Side-chain replacements in a minibinder against a Pseudoxanthomonas DUF4926 protein

A glutamate on one of the target's strands marked the binding site, accompanied by a hydrophobic patch, a loop containing proline and glycine, and the C-terminal tail. The target was a DUF4926 domain-containing protein from an unclassified Pseudoxanthomonas, possibly just one domain of it, and the binder was a 77-residue minibinder.

Target sequence: MTLNMYDIVRVIAPIPSERVDASASRAKDVRVGDMGAIVMALAASEARTAYEVECVDPDGHTRWLATLFADEIERVAPVGAT

Starting design: SEPYTVKFIKRISDDEVELEVNGKKEIAENIGEYVFGFEKFVIKVDGLSVIARVNKKKVYVLIIDKDGNVHAYILKQ

Backbone model:
């Protein structure tokens, strides 16, 4: 499954804290069930495509920014065009 | 849940952008944070958090509703 920029995804696997960008994040604990938006697609092998995913709080600040692999997330909503 | 209509109208200043959300013009304010070169602007309206990520070419908007549902939009500048 190909994920696109700004698709909304849910975390479906445990994520090591080492994947979290501590300088950009309020928290380092990514929980299964957390939702975020793809903010960058990384060049990776076909075996494991990686994405930068941002989970934001309602105030707009980053709760966590993390590198997640395609097999650790699932698309919840495609980005909409207006 | 329900689709929203969002448009980018213009950048007013370093601190403010004007959006149209569900047909109403709104001013979102810079929160002093960046993500991958995009500046973040936020407005809360009608129980929604509207978060715009803006650079020179593109605007990406997240809408978080009161139930925690998240919707994303790509807007033309």
């Amino acid at each position: 499954m190909t994920l696109n920029m700004y698709d909304i995804v849910r975390v479906i696997a445990p994520i090591p804290s080492e994947r979290v960008d501590a300088s950009a994040s309020r928290a380092k604990d990514v929980r299964v069930g957390d939702m975020g938006a793809i903010v960058m697609a990384l060049a990776a092998s076909e075996a494991r495509t990686a994405y930068e995913v941002e989970c934001v709080d309602p105030d707009g600040h980053t709760r966590w920014l993390a590198t997640l692999f395609a097999d650790e997330i699932e698309r919840v909503a495609p980005v909409g065009a207006t | 849940s329900e689709p929203y209509t969002v448009k980018f109208i213009k950048r007013i200043s370093d601190d403010e952008v004007e959006l149209e959300v569900n047909g109403k013009k709104e001013i979102a304010e810079n929160i002093g944070e960046y993500v991958f070169g995009f500046e973040k602007f936020v407005i809360k309206v009608d129980g929604l958090s509207v978060i715009a990520r803006v650079n020179k070419k593109k605007v990406y908007v997240l809408i978080i509703d009161k139930d925690g549902n998240v919707h994303a939009y790509i807007l033309k500048q």

Nothing was measured in a laboratory: every structure and outcome was a computed prediction. At the start, binder K40 and R53 formed salt bridges with that glutamate, target E54, while the binder's eighth strand ran along the target's tail. Each mutant was made from, and compared with, the best design so far, called the working design.

1. E33L, on binder strand 4, was expected to leave the complex about as strong as before. The glutamate had hydrogen-bonded to target H61 and T62, whereas leucine could only rest against H61. The salt bridge from binder R53 to target E54 also disappeared. These polar contacts seemed to bring little net gain, perhaps because polar groups must shed water to form them. The replacement was not kept.

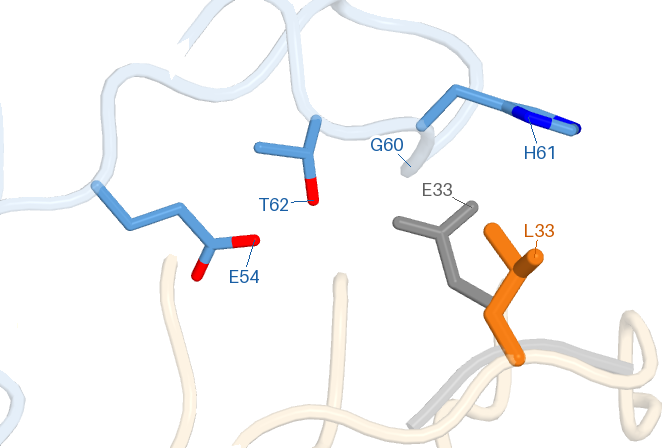
E33L is shown near target E54, G60, H61 and T62, with the old side chain gray, the new one orange and target residues blue. Here and below, any dashes link polar atoms that lie close in one sampled model; the text goes by what most predictions agree on, which may be fewer bonds.

2. With S49T/A72R, the predicted interaction was essentially unaffected. On strand 6, threonine kept serine's hydrogen bond to the backbone of target P58 but lost the packing there. On strand 8, arginine gained a salt bridge to target D7 while giving up contact with V79 and a backbone hydrogen bond to G80. Gains and losses may have cancelled, and the starting design stayed.

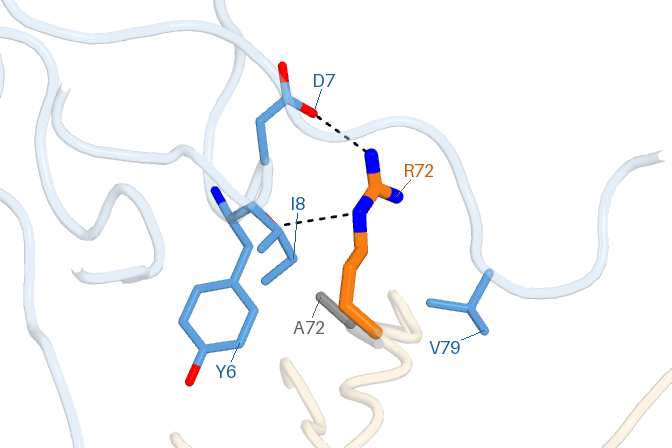
A72R is shown with target Y6, D7, I8 and V79.

3. For I31V/F36Y, both in binder loops, predicted binding moved downward. The shorter valine only grazed target G60 and H61, where isoleucine had sat closely. Tyrosine retained phenylalanine's contacts with target V39, M40, E52 and L65 and added a hydrogen bond to E52. Either the lost packing or the cost of burying a hydroxyl could have been responsible, and both replacements were dropped.

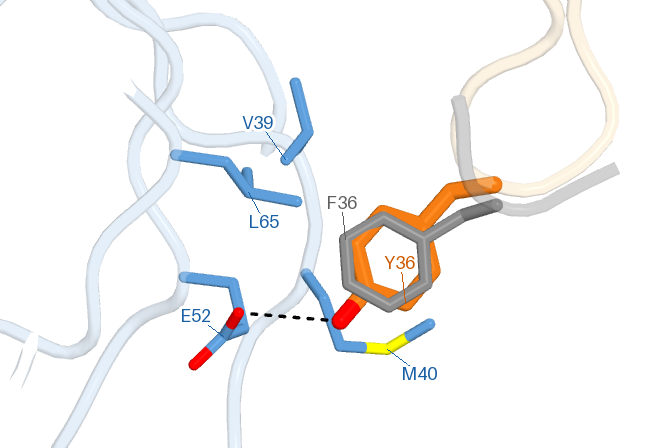
F36Y is shown with target V39, M40, E52 and L65.

4. The binder bearing K44F outperformed the working design in the prediction. Lysine, on strand 5, had scarcely reached target P58 and D59, but phenylalanine lay against both. Aromatic rings often sit well on proline, so a flat surface probably suited this loop better than a flexible cation that had made no salt bridge. K44F was carried forward.

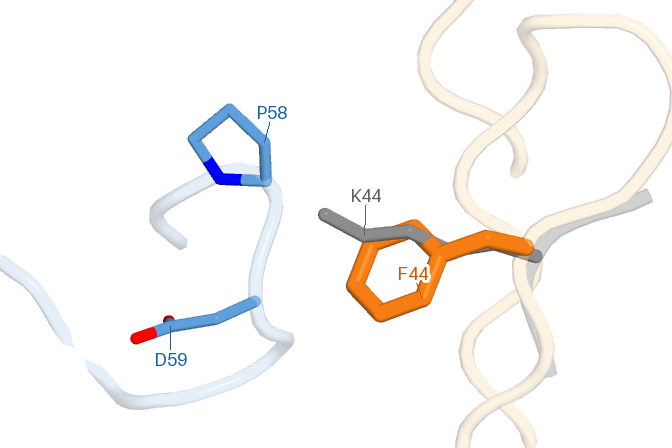
K44F is shown beside target P58 and D59.

5. Once Y60A was made, the binder was predicted to grip more tightly than the working design. Alanine, on strand 7, still touched target Y6, and binder I74 now reached that tyrosine too. Removing a bulky ring may have let the neighbouring surfaces settle together. The working design became K44F/Y60A.

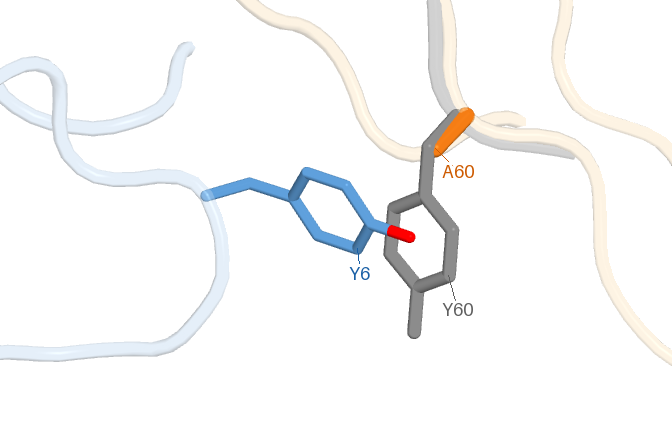
Y60A is shown beside target Y6.

6. H71Y was expected to make no real difference to the strength of the complex. Histidine, on strand 8, had only brushed target I8, and tyrosine made similarly faint contact with I8 and A77. The larger ring apparently found too little to engage, and it was not adopted here.

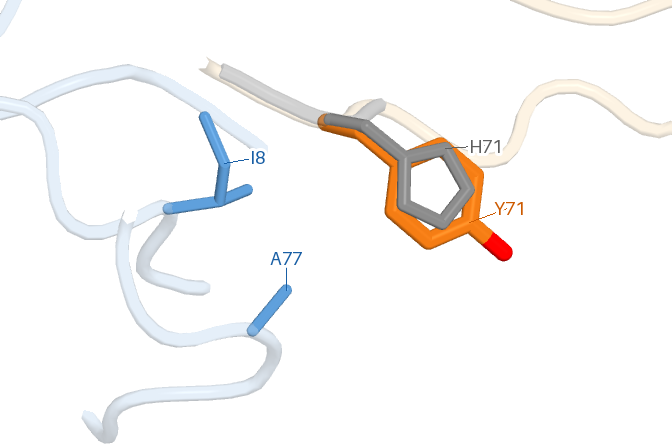
H71Y is shown with target I8 and A77.

7. With K40Q/R53F, the predicted interaction suffered severely. K40, on strand 5, had hydrogen-bonded to target T62 and the G60 backbone, and both it and R53, on strand 6, had paired with target E54. The mutant could not be placed reliably on the target, so its contacts were unknown. Removing both positive partners of E54 was a plausible cause, though neither replacement could be blamed individually. The pair was rejected.

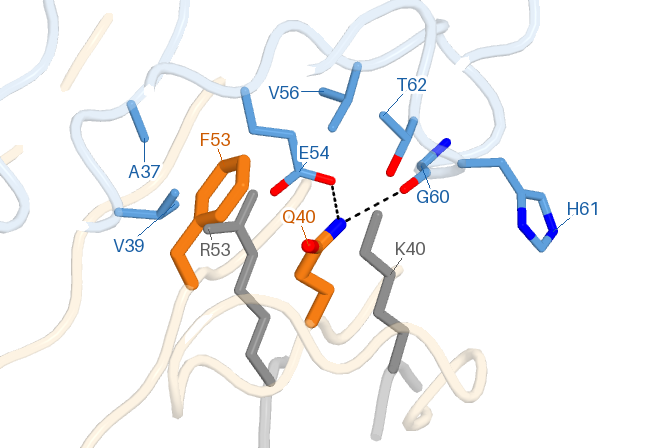
K40Q/R53F is shown with target residues including E54, G60 and T62.

8. F36I sent predicted binding downward. Isoleucine still met target V39 and M40 but fell short of E52 and L65, and binder V42 and F44 lost contacts with target D59 and P58, respectively. Hydrophobicity alone seemed insufficient for a patch that the phenyl ring had spanned completely. F36 stayed.

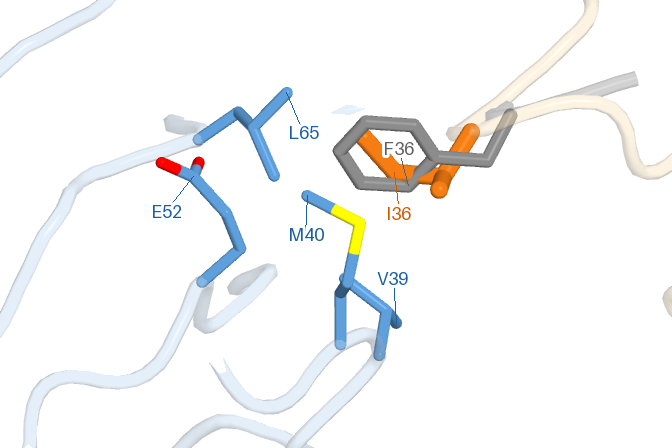
F36I is shown against target V39, M40, E52 and L65.

9. The binder bearing E33R fell far behind the working design in the prediction. Arginine remained against target H61 but lost the hydrogen bonds to H61 and T62. Leucine had lost those without penalty in an earlier background, so arginine's length or charge was the likelier problem, perhaps because binder K40 already supplied a cation at target T62. E33 was retained, despite lying close to the like charge of target E54.

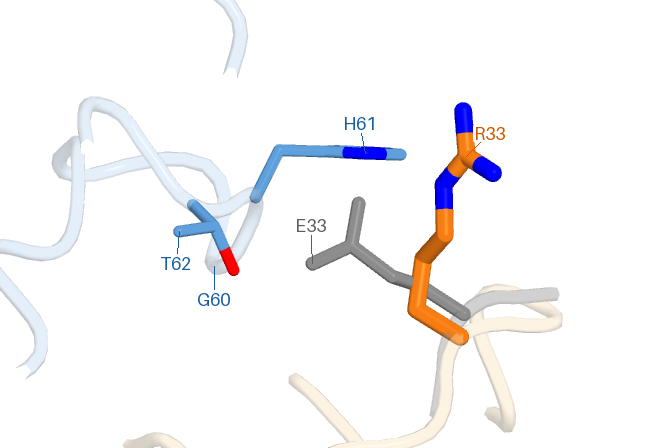
E33R is shown with target G60, H61 and T62.

10. Once N30S/H71Y was made, the modelled grip became tighter. Neither asparagine nor serine at position 30, on strand 3, made lasting contact with the target, and Y71 again only skimmed target I8 and A77. Since H71Y alone had been neutral in the same working design, the gain pointed to N30S or to the combination, but the contacts did not explain it. Both replacements were carried forward.

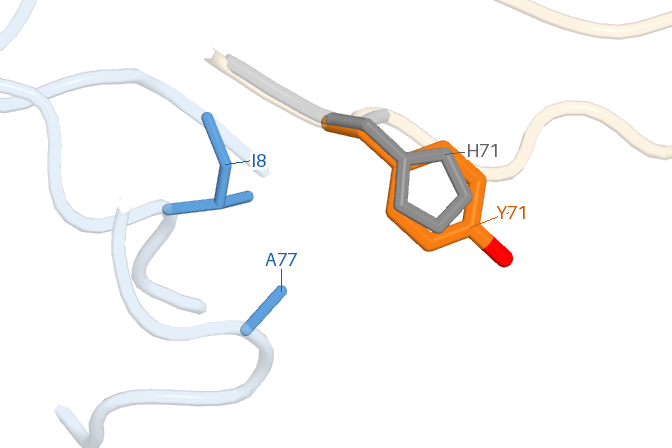
H71Y is shown near target I8 and A77.

11. R53Q/I74H was expected to weaken the complex. Glutamine exchanged the salt bridge to target E54 for hydrogen bonds to E54 and Y6. On strand 8, histidine contacted target Y6 and the M5 backbone, abandoning isoleucine's packing with V79 and backbone bond to G80. Binder V6, A72 and Y73 also lost contacts with the tail. Weaker charge pairing and a looser tail could each have contributed, and neither replacement was kept.

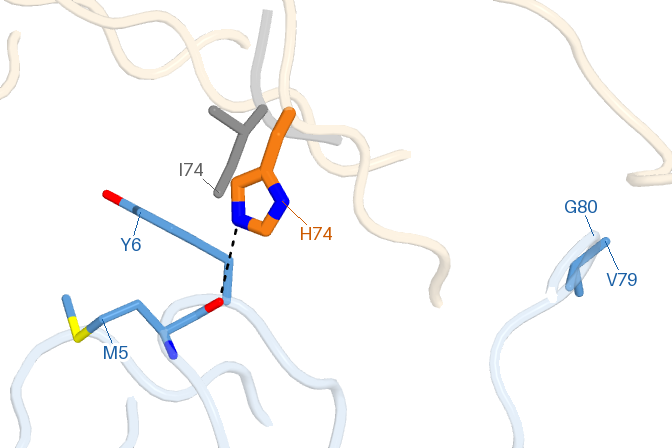
I74H is shown with target M5, Y6, V79 and G80.

12. With I74T, the computed interaction suffered greatly. Threonine lost both the contact with target V79 and the backbone hydrogen bond to G80, leaving only a glancing approach to Y6. It branches like isoleucine but is smaller and polar, which suggested that hydrophobic bulk here helped hold the two backbones together. I74 remained.

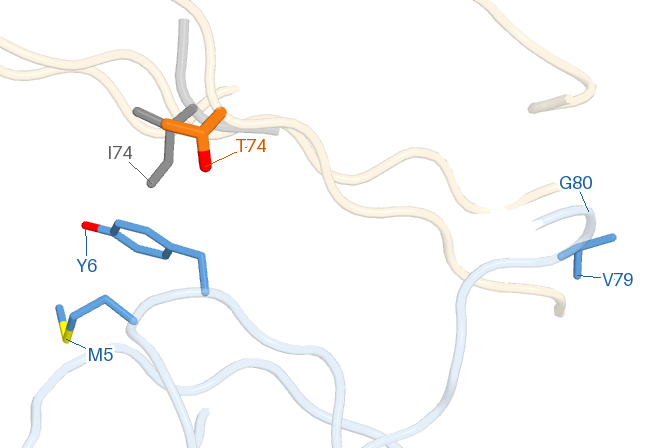
I74T is shown near target M5, Y6, V79 and G80.

13. For F36L/I51V, the direction of predicted binding was downward. Leucine, like isoleucine before it, covered target V39 and M40 but missed E52 and L65. Valine, on strand 6, preserved the contact with target G60. The resemblance to F36I made the missing ring a reasonable suspect, although a cost from I51V could not be excluded. The pair was discarded.

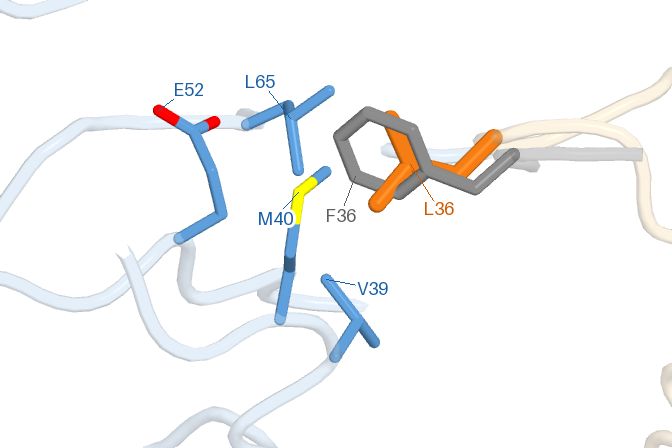
F36L is shown with target V39, M40, E52 and L65.

14. The binder bearing V42H/V70I was predicted to underperform the working design. Histidine, on strand 5, stayed against target D59 and added a hydrogen bond to the P58 backbone. Isoleucine, on strand 8, reached target M35 as well as I8. However, binder F44, L62 and A72 lost contact with target D59, V56 and Y6, respectively. One or both larger side chains may have displaced their neighbours, and the two valines stayed.

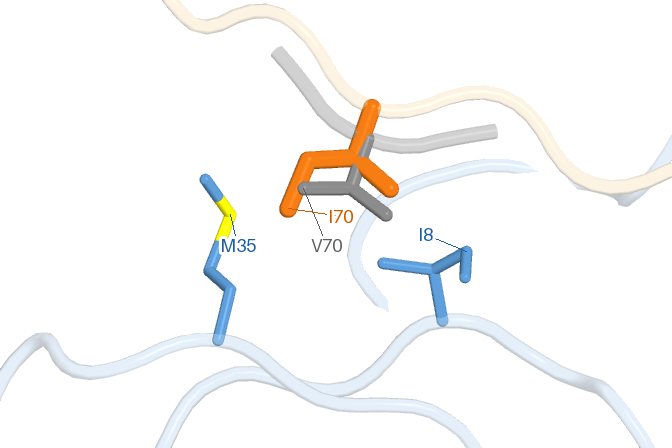
V70I is shown beside target I8 and M35.

15. Once F36G/S49T was made, the binder was expected to hold the target far more loosely. Glycine, having no side chain, left only faint contacts with target M40 and E52. Threonine again kept the bond to the target P58 backbone, but binder I31, V42 and F44 lost contacts along that loop. S49T had been tolerated alongside A72R, so the uncovered hydrophobic patch was the likelier cause, though it was not isolated. Neither replacement was adopted.

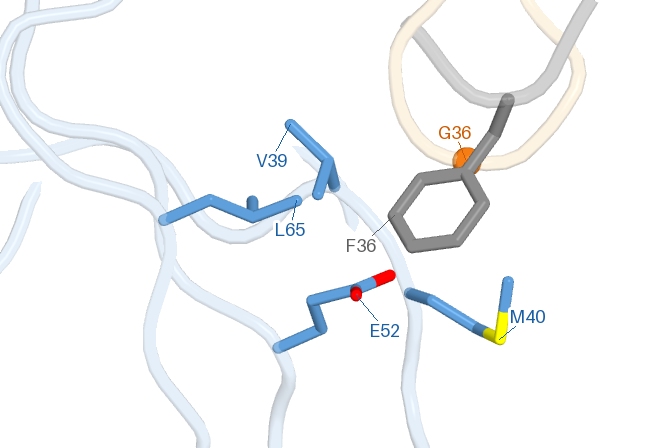
F36G is shown near target V39, M40, E52 and L65.

16. V6A/I51V was expected to weaken the complex greatly. On strand 1, alanine lost the backbone hydrogen bond to target T82 and had no stable contact left, while V51 still met target G60. Binder L62 and A72 also parted from target V56 and Y6, respectively. Trimming these side chains may have disturbed the binder's own packing, but their separate effects were unresolved. Both replacements were rejected.

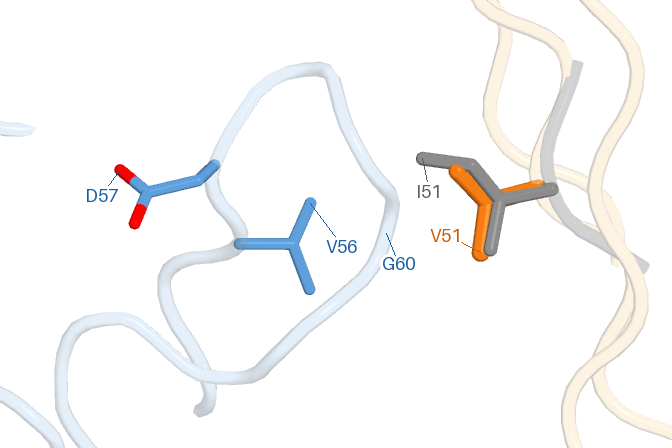
I51V is shown with target V56, D57 and G60.

17. With A72T, the predicted interaction suffered. Threonine hydrogen-bonded to the backbone of target Y6 and touched I8 and V79, but lost alanine's backbone bond to G80. The neutral S49T/A72R mutant had lost that bond too, so wider shifts may have mattered more: binder L62 left target A37 and V56, and binder V6 released target T82. A72 was retained.

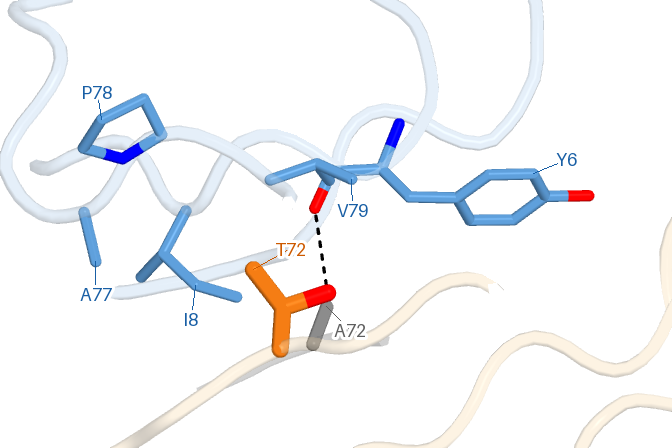
A72T is shown with target Y6, I8, A77, P78 and V79.

The best design overall was N30S/K44F/Y60A/H71Y, which had a confidently modelled interface and was predicted to bind far better than the starting design.

Final design: SEPYTVKFIKRISDDEVELEVNGKKEIAESIGEYVFGFEKFVIFVDGLSVIARVNKKKVAVLIIDKDGNVYAYILKQ

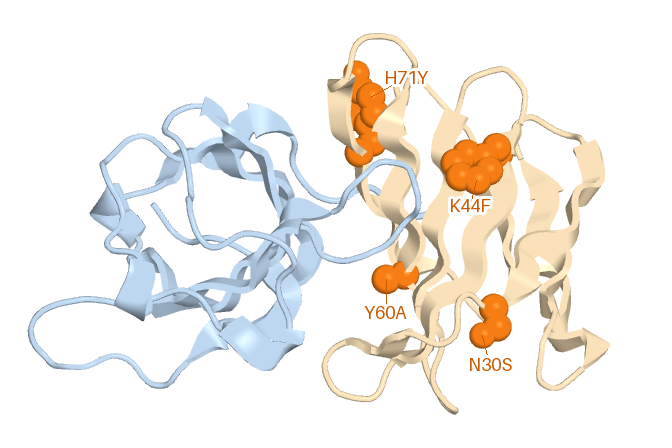
The whole final complex is shown with the target pale blue, the binder pale orange and the side chains of N30S/K44F/Y60A/H71Y as orange spheres.

The predictions favored a binder that covered the target's nonpolar surfaces and answered the charge of E54. At binder position 36, that meant phenylalanine spanning target V39, M40, E52 and L65, as every mutant with another residue there fared worse. Position 44 preferred phenylalanine to lysine against target P58 and D59, and position 74 favored hydrophobic isoleucine on target V79, with its backbone paired to G80. Positive side chains at 40 and 53 supplied the salt bridges to target E54, although neither was replaced alone. Position 60 did better with a small alanine beside target Y6, while S30 with Y71 helped for no visible reason.

The predictions argued against arginine at binder position 33, threonine at 72 or 74, removing both positive charges, shrinking V6 and I51 together, and the larger pair V42H/V70I. Several mutants gained a hydrogen bond and still lost ground, so preserving the existing packing and backbone pairing appeared more valuable than adding polar contacts.